# Mutating a nanobody against a Hymenobacter DUF4440 domain-containing protein

Target sequence: MQQQDMAKATACMSKNVRFLVNGEPVMSGRDSVTTYWLKRSFSNTSNLKPTPLQMNSDATMGYGTGYYTYDIKPMANLPKGATGRGSYMIASRKEGAIWQFAYIHLAEDPIKPNK

Starting nanobody, numbered sequentially along its chain: EVQVVESGGGLVQPGGSLRLSCAASGFSLSDEYVSIGWYRQAPGNQHERVAIIDWASDANYPDSVKGRFTISRDNAKNTGYLQMNSLKSEDTAVYYCATIYQRTLMNLKEYWGQGTQVTVSS

The predicted pose of the binder on its target:
């Protein structure tokens, strides 16, 4: 199941995607995002719940903003796991016949360890 | 730079008590997202966490020490503590303090002390 979800997320991204997260170096390109972000996120998190706030598009470009929450699995320094949340802005572009994420910006809030 | 220094180890009889201190420098425990963990390592074993206290002062312990060990922190003194009561020979180990900054899943830094020996022997 995790492999299928990661394949779907990878396929949604442009080959030349730009991925920005506060506190991290910019990740440029689908392969970079997959290696440094998606693999670690998918293996350590679950229950991602987006709440869209605003969406707009024309024939070739679009963007969406919103909030999200997710669960973090138990780990050594978070023995009961944690909850994560943040906000997103994602710009999409139609490249040929296919819409792909071109620009992803996440503003991650501090995690909240579970009690 | 960032430093973490343990103190308070020593030789103690079974049933005795020790209080370990974890002095931090180069950063402030009053900063958000900093947890303090205590770990121990006996010869031939991997590190075992014996206590962790997060920045909301919520503490967690494994069953092997629950009820006997108490972790605390004094952010004004930039120091964490581990009170160890009812000590057993099985508690003999080098005890390490770690300060753990974790704001998000991916934003994580750990700083470890050199360790302090605790020996429980009659």
């Amino acid at each position: 199941m995790q492999q299928q979800d990661m394949a779907k997320a990878t396929a949604c991204m442009s080959k030349n995607v730009r991925f920005l997260v506060n506190g991290e170096p910019v990740m440029s390109g689908r392969d970079s995002v997959t290696t440094y972000w998606l693999k670690r996120s998918f293996s350590n998190t679950s229950n991602l719940k987006p709440t869209p706030l605003q969406m707009n598009s024309d024939a070739t470009m679009g963007y969406g903003t919103g909030y999200y929450t997710y669960d973090i699995k138990p780990m050594a320094n978070l023995p009961k796991g944690a909850t994560g949340r943040g906000s997103y802005m994602i710009a999409s572009r139609k490249e040929g016949a296919i819409w792909q994420f071109a620009y992803i910006h996440l503003a991650e809030d501090p995690i909240k360890p579970n009690k | 730079e960032v430093q973490v220094v343990e103190s308070g180890g020593g030789l103690v009889q079974p049933g005795g008590s020790l209080r370990l201190s974890c002095a931090a420098s180069g950063f402030s425990l009053s900063d958000e997202y900093v947890s303090i963990g205590w770990y121990r390592q006996a010869p031939g074993n991997q590190h075992e966490r014996v206590a962790i206290i997060d920045w909301a002062s919520d503490a967690n312990y494994p069953d092997s020490v629950k009820g006997r060990f108490t972790i605390s922190r004094d952010n004004a003194k930039n120091t964490g503590y581990l009170q160890m009561n009812s000590l057993k020979s099985e508690d003999t180990a080098v005890y390490y303090c770690a300060t753990i900054y974790q704001r998000t899943l991916m934003n994580l830094k750990e700083y470890w002390g050199q360790g302090t020996q605790v020996t429980v022997s009659s």

All structures and outcomes here are computer predictions rather than laboratory measurements.

## Round 1: Ile100Thr

Q: What does Ile100Thr do in CDR3?

A: It scores below the starting design. Binder Ile100 rests against target Asn77, whereas the smaller, more polar threonine finds no lasting partner, suggesting that this packing matters.

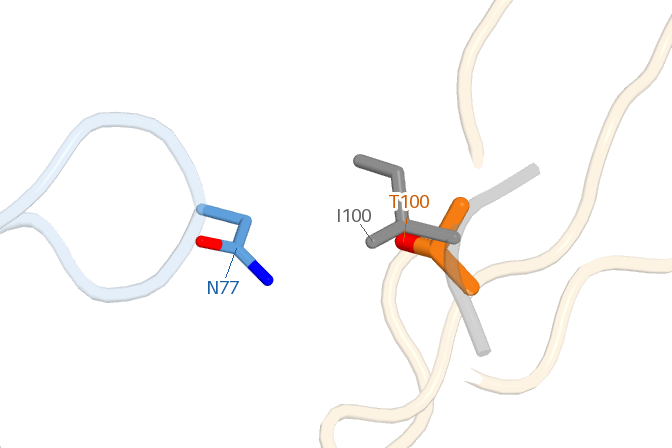
Ile100Thr beside target Asn77, with the old side chain gray, the new one orange and target residues blue. Each close-up shows one of several predicted models, with close polar atoms joined by dashes; only those that persist from model to model count as bonds in the text.

## Round 2: Thr104Asn

Q: How does Thr104Asn in CDR3 fare?

A: It is predicted to be strongly deleterious. Binder Thr104 only grazes target Glu108, Asp109 and Ile111, yet the mutant cannot be placed reliably. Threonine's branched side chain may help shape the loop.

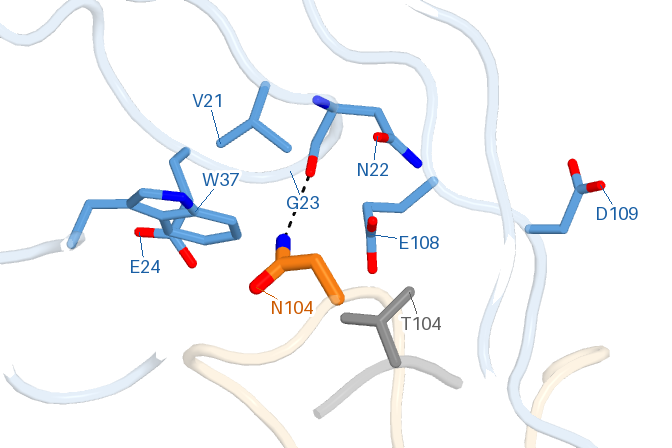
Thr104Asn near target Trp37, Glu108 and Asp109.

## Round 3: Asn60Pro + Arg103Lys + Leu108Phe

Q: What happens with Asn60Pro in CDR2 and Arg103Lys + Leu108Phe in CDR3?

A: The trio scores below the starting design. Binder Lys103 keeps arginine's contacts with target Pro110 and Ile111 but loses its hydrogen bond to the Glu108 backbone, one possible cost. Binder position 60 shifts from target Pro79 to Lys80, and the new phenylalanine meets target Arg40.

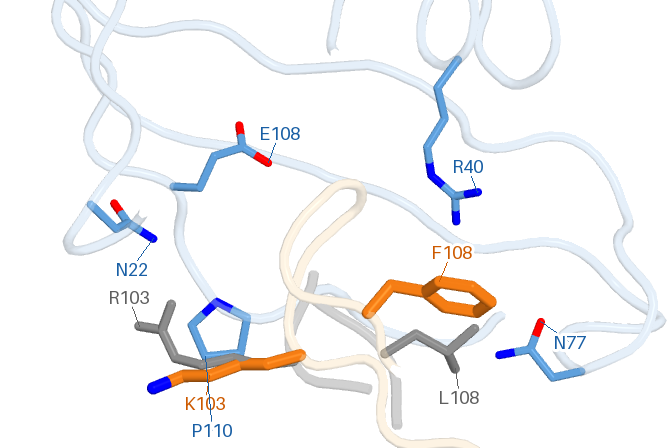
Arg103Lys + Leu108Phe with target Arg40, Glu108 and Pro110.

## Round 4: Ile52Asn + Ile100Arg + Met106Arg

Q: What about Ile52Asn in CDR2 with Ile100Arg + Met106Arg in CDR3?

A: This set scores far below the starting design. The isoleucines lay against target Asn77, and the methionine against target Trp37 and Arg40. Making all three polar or charged may undo that packing, but no dependable complex emerges to check.

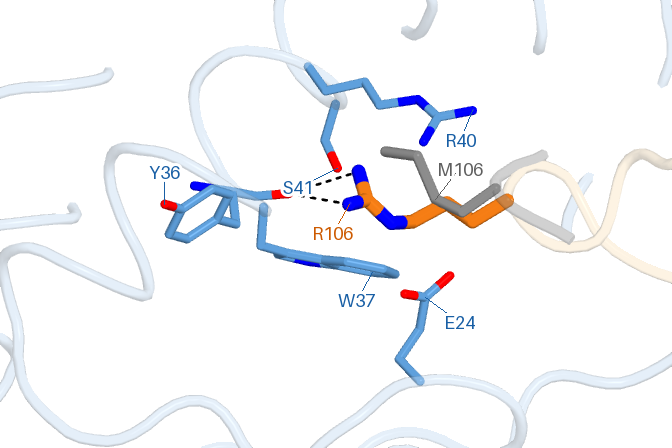
Met106Arg with target Trp37, Arg40 and Ser41.

## Round 5: Ala56Glu

Q: What does Ala56Glu do in CDR2?

A: It is predicted to be beneficial and becomes the running best. Alanine had no stable contact, while the longer, negatively charged glutamate forms salt bridges with target Lys112 and Lys115, the likely source of the gain. Binder Trp55 also picks up target Ile111.

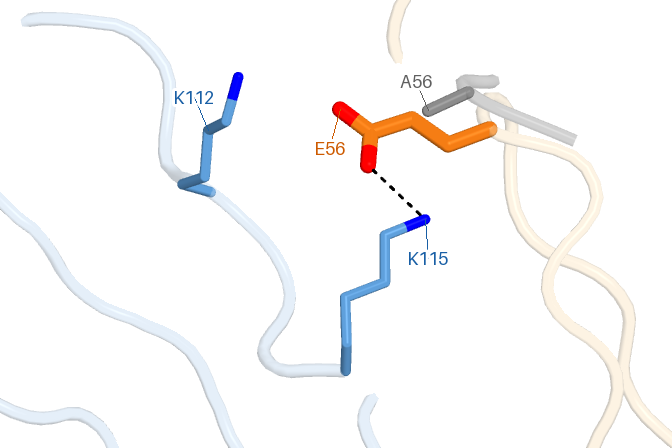
Ala56Glu with target Lys112 and Lys115.

## Round 6: Trp55Phe + Met106Gln + Leu108Ile

Q: How does Trp55Phe in CDR2 combine with Met106Gln + Leu108Ile in CDR3?

A: Together they score below the running best. Binder Phe55 keeps target Pro113 but loses Ile111, while binder Gln106 adds hydrogen bonds to target Arg40 and Ser41. Binder position 108 still only brushes target Asn77. The individual effects cannot be separated here.

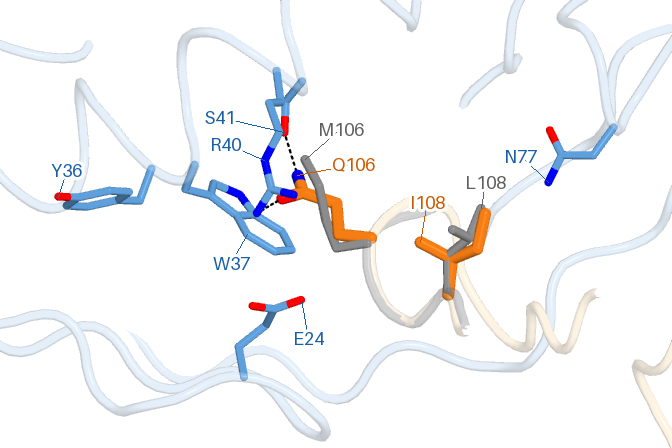
Met106Gln + Leu108Ile with target Trp37, Arg40, Ser41 and Asn77.

## Round 7: Trp55Phe

Q: What does Trp55Phe do alone?

A: The prediction is strongly deleterious. Tryptophan covered target Ile111 and Pro113, and the mutant has no trustworthy placement. The smaller ring may give too little packing in this particular design, though there are no new contacts to confirm that.

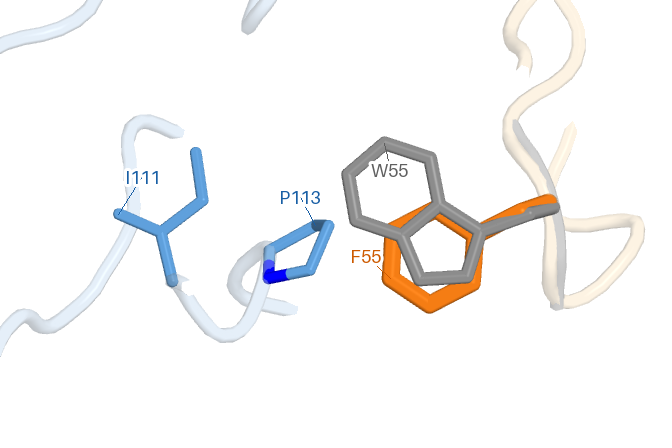
Trp55Phe, overlaid on the earlier design's pose, with target Ile111 and Pro113.

## Round 8: Trp55Phe + Ile100Val + Met106Phe

Q: What follows from Trp55Phe + Ile100Val + Met106Phe?

A: The variant scores far below the running best. Binder Phe106 reaches a hydrophobic patch including target Phe19, Val21 and Leu106, and the valine retains target Asn77. However, binder Phe55 loses target Ile111, and binder Arg103 its bond to target Glu108. The new packing apparently cannot offset such losses.

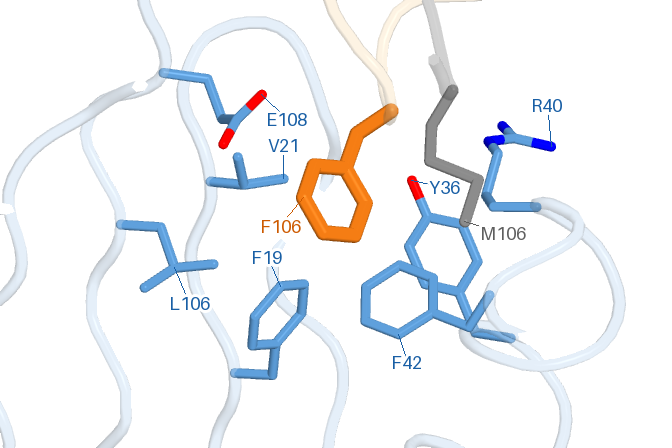
Met106Phe with target Phe19, Val21, Tyr36 and Leu106.

## Round 9: Asp54Trp + Gln102Met + Arg103Phe

Q: How does Asp54Trp in CDR2 fare with Gln102Met + Arg103Phe in CDR3?

A: The combination is predicted to be strongly deleterious, and its placement is uncertain. The aspartate skimmed target Pro113, and the glutamine met target Ile111. Phenylalanine cannot supply arginine's side-chain hydrogen bond to the target Glu108 backbone, which may contribute.

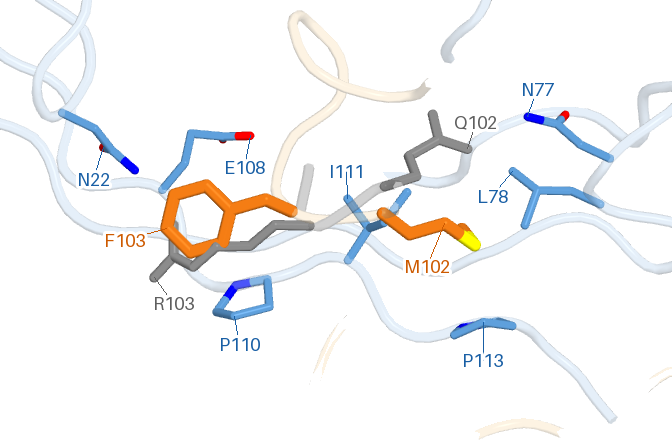
Gln102Met + Arg103Phe with target Glu108, Pro110 and Ile111.

## Round 10: Ile52Val + Tyr101Lys + Leu108Ile

Q: What comes of Ile52Val in CDR2 with Tyr101Lys + Leu108Ile in CDR3?

A: They score above the running best, and all three carry forward. Valine preserves the packing against target Asn77 and Pro79, while the other two make no steady contact. Binder framework Tyr39 gains a hydrogen bond to the target Ala76 backbone, and binder Asp54 settles against target Pro113, so the benefit may be indirect.

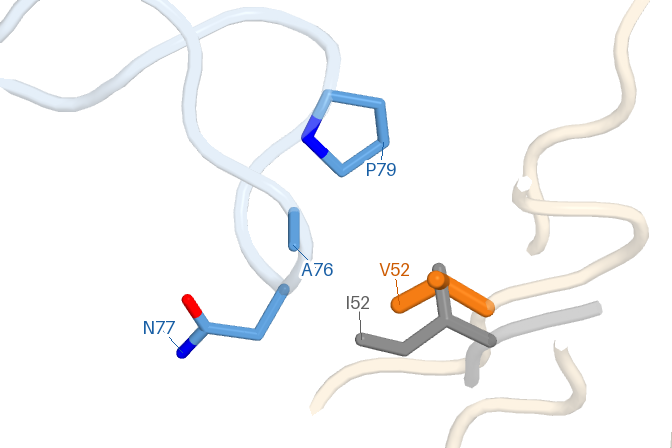
Ile52Val with target Ala76, Asn77 and Pro79.

## Round 11: Ile100Leu + Arg103Leu + Asn107Tyr

Q: How does CDR3 respond to Ile100Leu + Arg103Leu + Asn107Tyr?

A: The design scores far below the running best and yields no reliable complex. The mutations reshape the side chain against target Asn77, remove the one bonded to target Glu108, and add bulk near target Gly23 and Glu24. Any could be responsible.

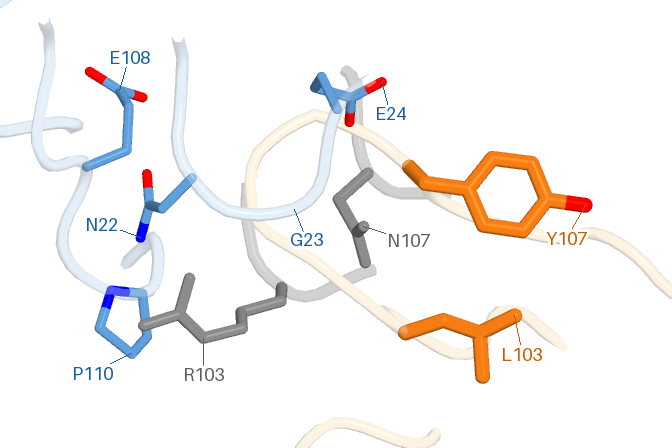
Arg103Leu + Asn107Tyr, overlaid on the earlier design's pose, with target Gly23, Glu24, Glu108 and Pro110.

## Round 12: Asp54Trp

Q: What does Asp54Trp do by itself?

A: It is predicted to be neutral and is not kept. Tryptophan retains target Pro113, adds Pro79 and hydrogen-bonds to the Asn77 backbone. Binder Val52 and Trp55 lose contacts, however, so gains and losses may cancel.

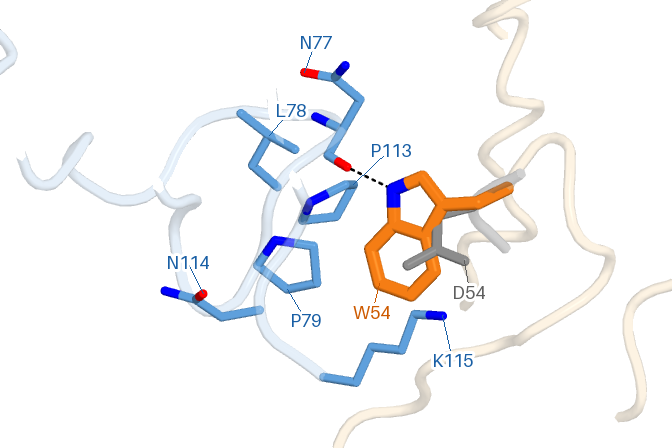
Asp54Trp with target Asn77, Pro79 and Pro113.

## Round 13: Asp58Ser + Asn60Asp + Ile100Leu

Q: What if Asp58Ser + Asn60Asp moves a CDR2 charge, alongside Ile100Leu?

A: The result scores below the running best. Binder Asp60 gains a salt bridge to target Lys80, but the serine gives up target Lys115. The leucine touches target Ala76 and Asn77, which lose hydrogen bonds to binder Tyr39 and Gln102, although binder Ser35 now bonds to the latter target residue. No single cause stands out.

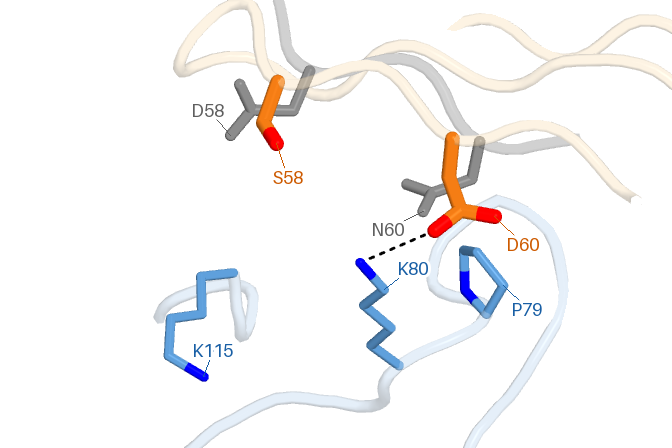
Asp58Ser + Asn60Asp with target Pro79, Lys80 and Lys115.

## Round 14: Trp55Phe + Met106Phe + Ile108Leu

Q: Where does Trp55Phe + Met106Phe + Ile108Leu land?

A: It scores about level with the running best, which stays. Binder Phe55 holds target Ile111 and Pro113 but loses Leu78. Binder Phe106 trades target Arg40 for the patch around Phe19, Val21 and Leu106, perhaps compensating. The restored leucine hardly reaches target Arg40.

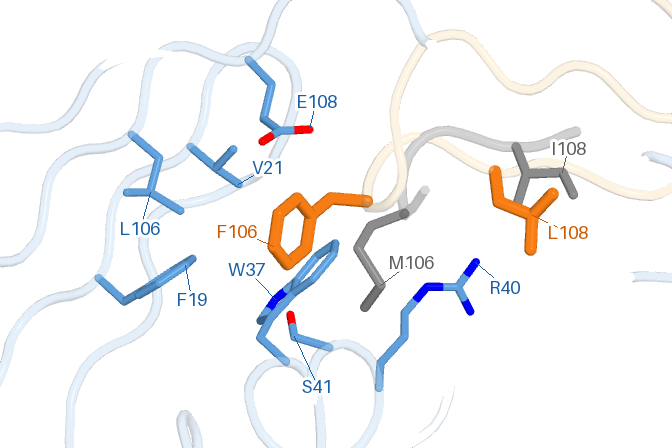
Met106Phe + Ile108Leu with target Phe19, Val21, Trp37 and Arg40.

## Round 15: Ala59Thr

Q: What is the effect of Ala59Thr in CDR2?

A: The prediction is neutral, and the mutation is dropped. Neither side chain consistently touches the target, which probably explains why.

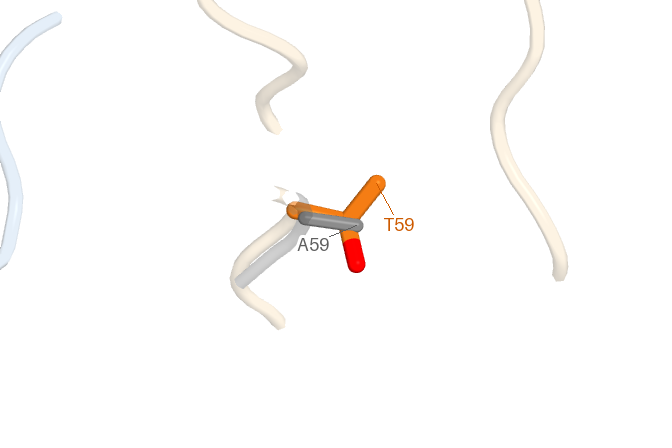
Ala59Thr, with no target residue close enough to draw.

## Round 16: Gln102Phe + Thr104Asn + Leu105Thr

Q: What does Gln102Phe + Thr104Asn + Leu105Thr do in CDR3?

A: It scores far below the running best, with no convincing placement. Previously the glutamine hydrogen-bonded to target Asn77, the threonine touched target Glu108, and the leucine lay against target Asn44 and Ile72. Thr104Asn is a plausible culprit given round 2, but the others may contribute.

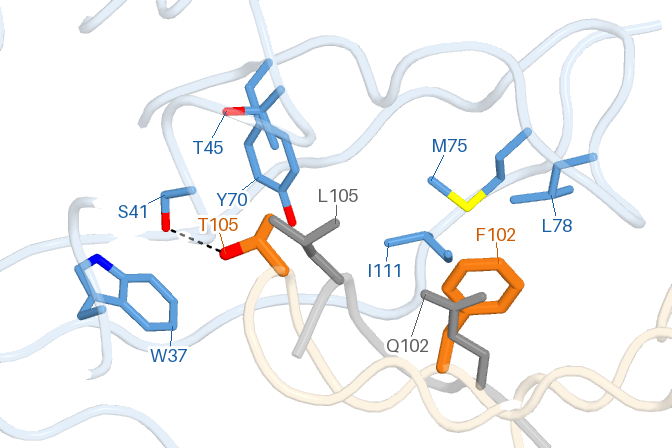
Gln102Phe + Leu105Thr with target Tyr70, Met75, Leu78 and Ile111.

## Round 17: Trp55Phe + Asn60Tyr + Met106Gln

Q: How does Trp55Phe + Asn60Tyr + Met106Gln fare?

A: The set is predicted to be beneficial and joins the running best. Binder Tyr60 keeps target Pro79 and Lys80 and extends a hydrogen bond to the Asn114 backbone. Binder Gln106 packs much as methionine did, while adding hydrogen bonds to target Ser41 and the Trp37 backbone. Binder Phe55 retains target Ile111 and Pro113.

Two of these mutations were in round 6's losing set, so Asn60Tyr or the changed background may make the difference.

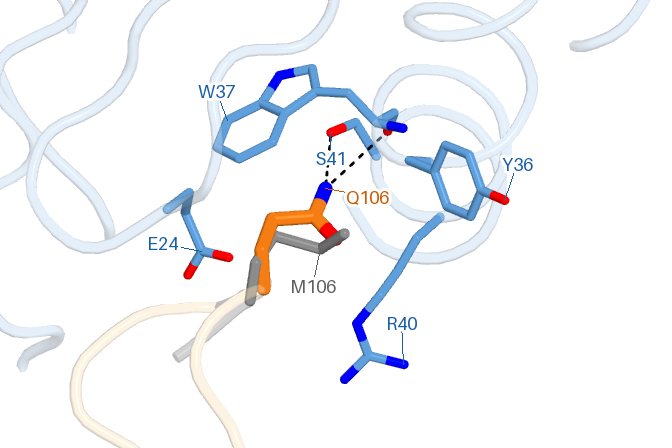
Met106Gln with target Trp37, Arg40 and Ser41.

## Round 18: Tyr33Glu + Asp58Asn + Arg103Tyr

Q: What happens with Tyr33Glu + Asp58Asn + Arg103Tyr, one mutation per CDR?

A: The variant scores far below the running best and cannot be positioned with confidence. It removes a ring lying against target Pro110, a charge paired with target Lys115, and the arginine bonded to target Glu108. Each loss could matter.

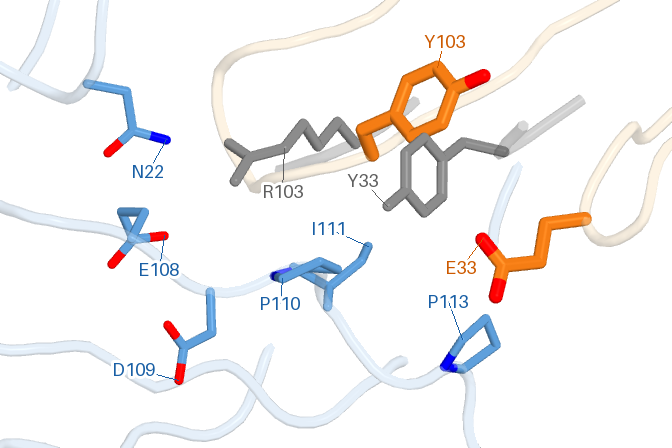
Tyr33Glu + Arg103Tyr with target Glu108, Pro110 and Ile111.

## Ile52Val + Trp55Phe + Ala56Glu + Asn60Tyr + Tyr101Lys + Met106Gln + Leu108Ile

The overall best combines the mutations of rounds 5, 10 and 17. It scores far above the starting design, and its interface is predicted with confidence.

Final sequence: EVQVVESGGGLVQPGGSLRLSCAASGFSLSDEYVSIGWYRQAPGNQHERVAVIDFESDAYYPDSVKGRFTISRDNAKNTGYLQMNSLKSEDTAVYYCATIKQRTLQNIKEYWGQGTQVTVSS

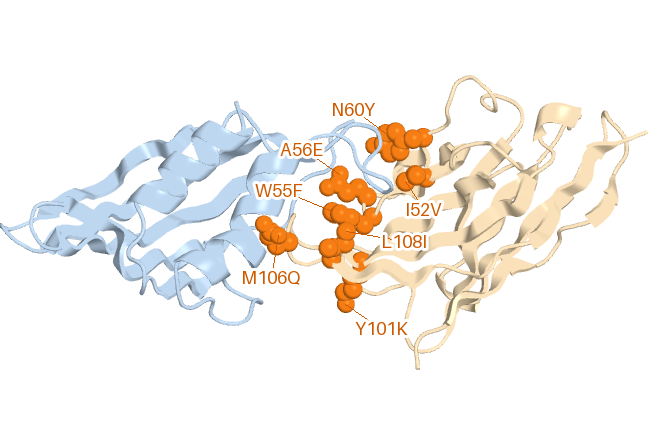
The final complex, with the target pale blue, the binder pale orange and mutated side chains as orange spheres.

## What this target wants from a binder

In CDR2, the predictions favor acidic side chains facing target Lys112 and Lys115. Binder Glu56 is the clearest case, supported by Asp54 and Asp58. The target's prolines are met by rings and nonpolar groups: binder Tyr33, Val52, Tyr60 and an aromatic at 55.

In CDR3, they favor keeping binder Ile100 and Gln102 against target Asn77, binder Arg103 hydrogen-bonded to the target backbone, and binder Leu105 against target Ile72. Binder position 106 suits a side chain that packs against target Trp37 and Arg40, with glutamine also offering hydrogen bonds.

The predictions disfavor Ile100Thr and especially Thr104Asn, each tested alone. Every replacement of binder Arg103 also scores lower, though always alongside other mutations. Trp55Phe depends on context: it is strongly deleterious alone yet present in the best design. Avoid counting on extra bulk, since the new contacts made by binder Trp54 or Phe106 come with losses elsewhere and no predicted gain.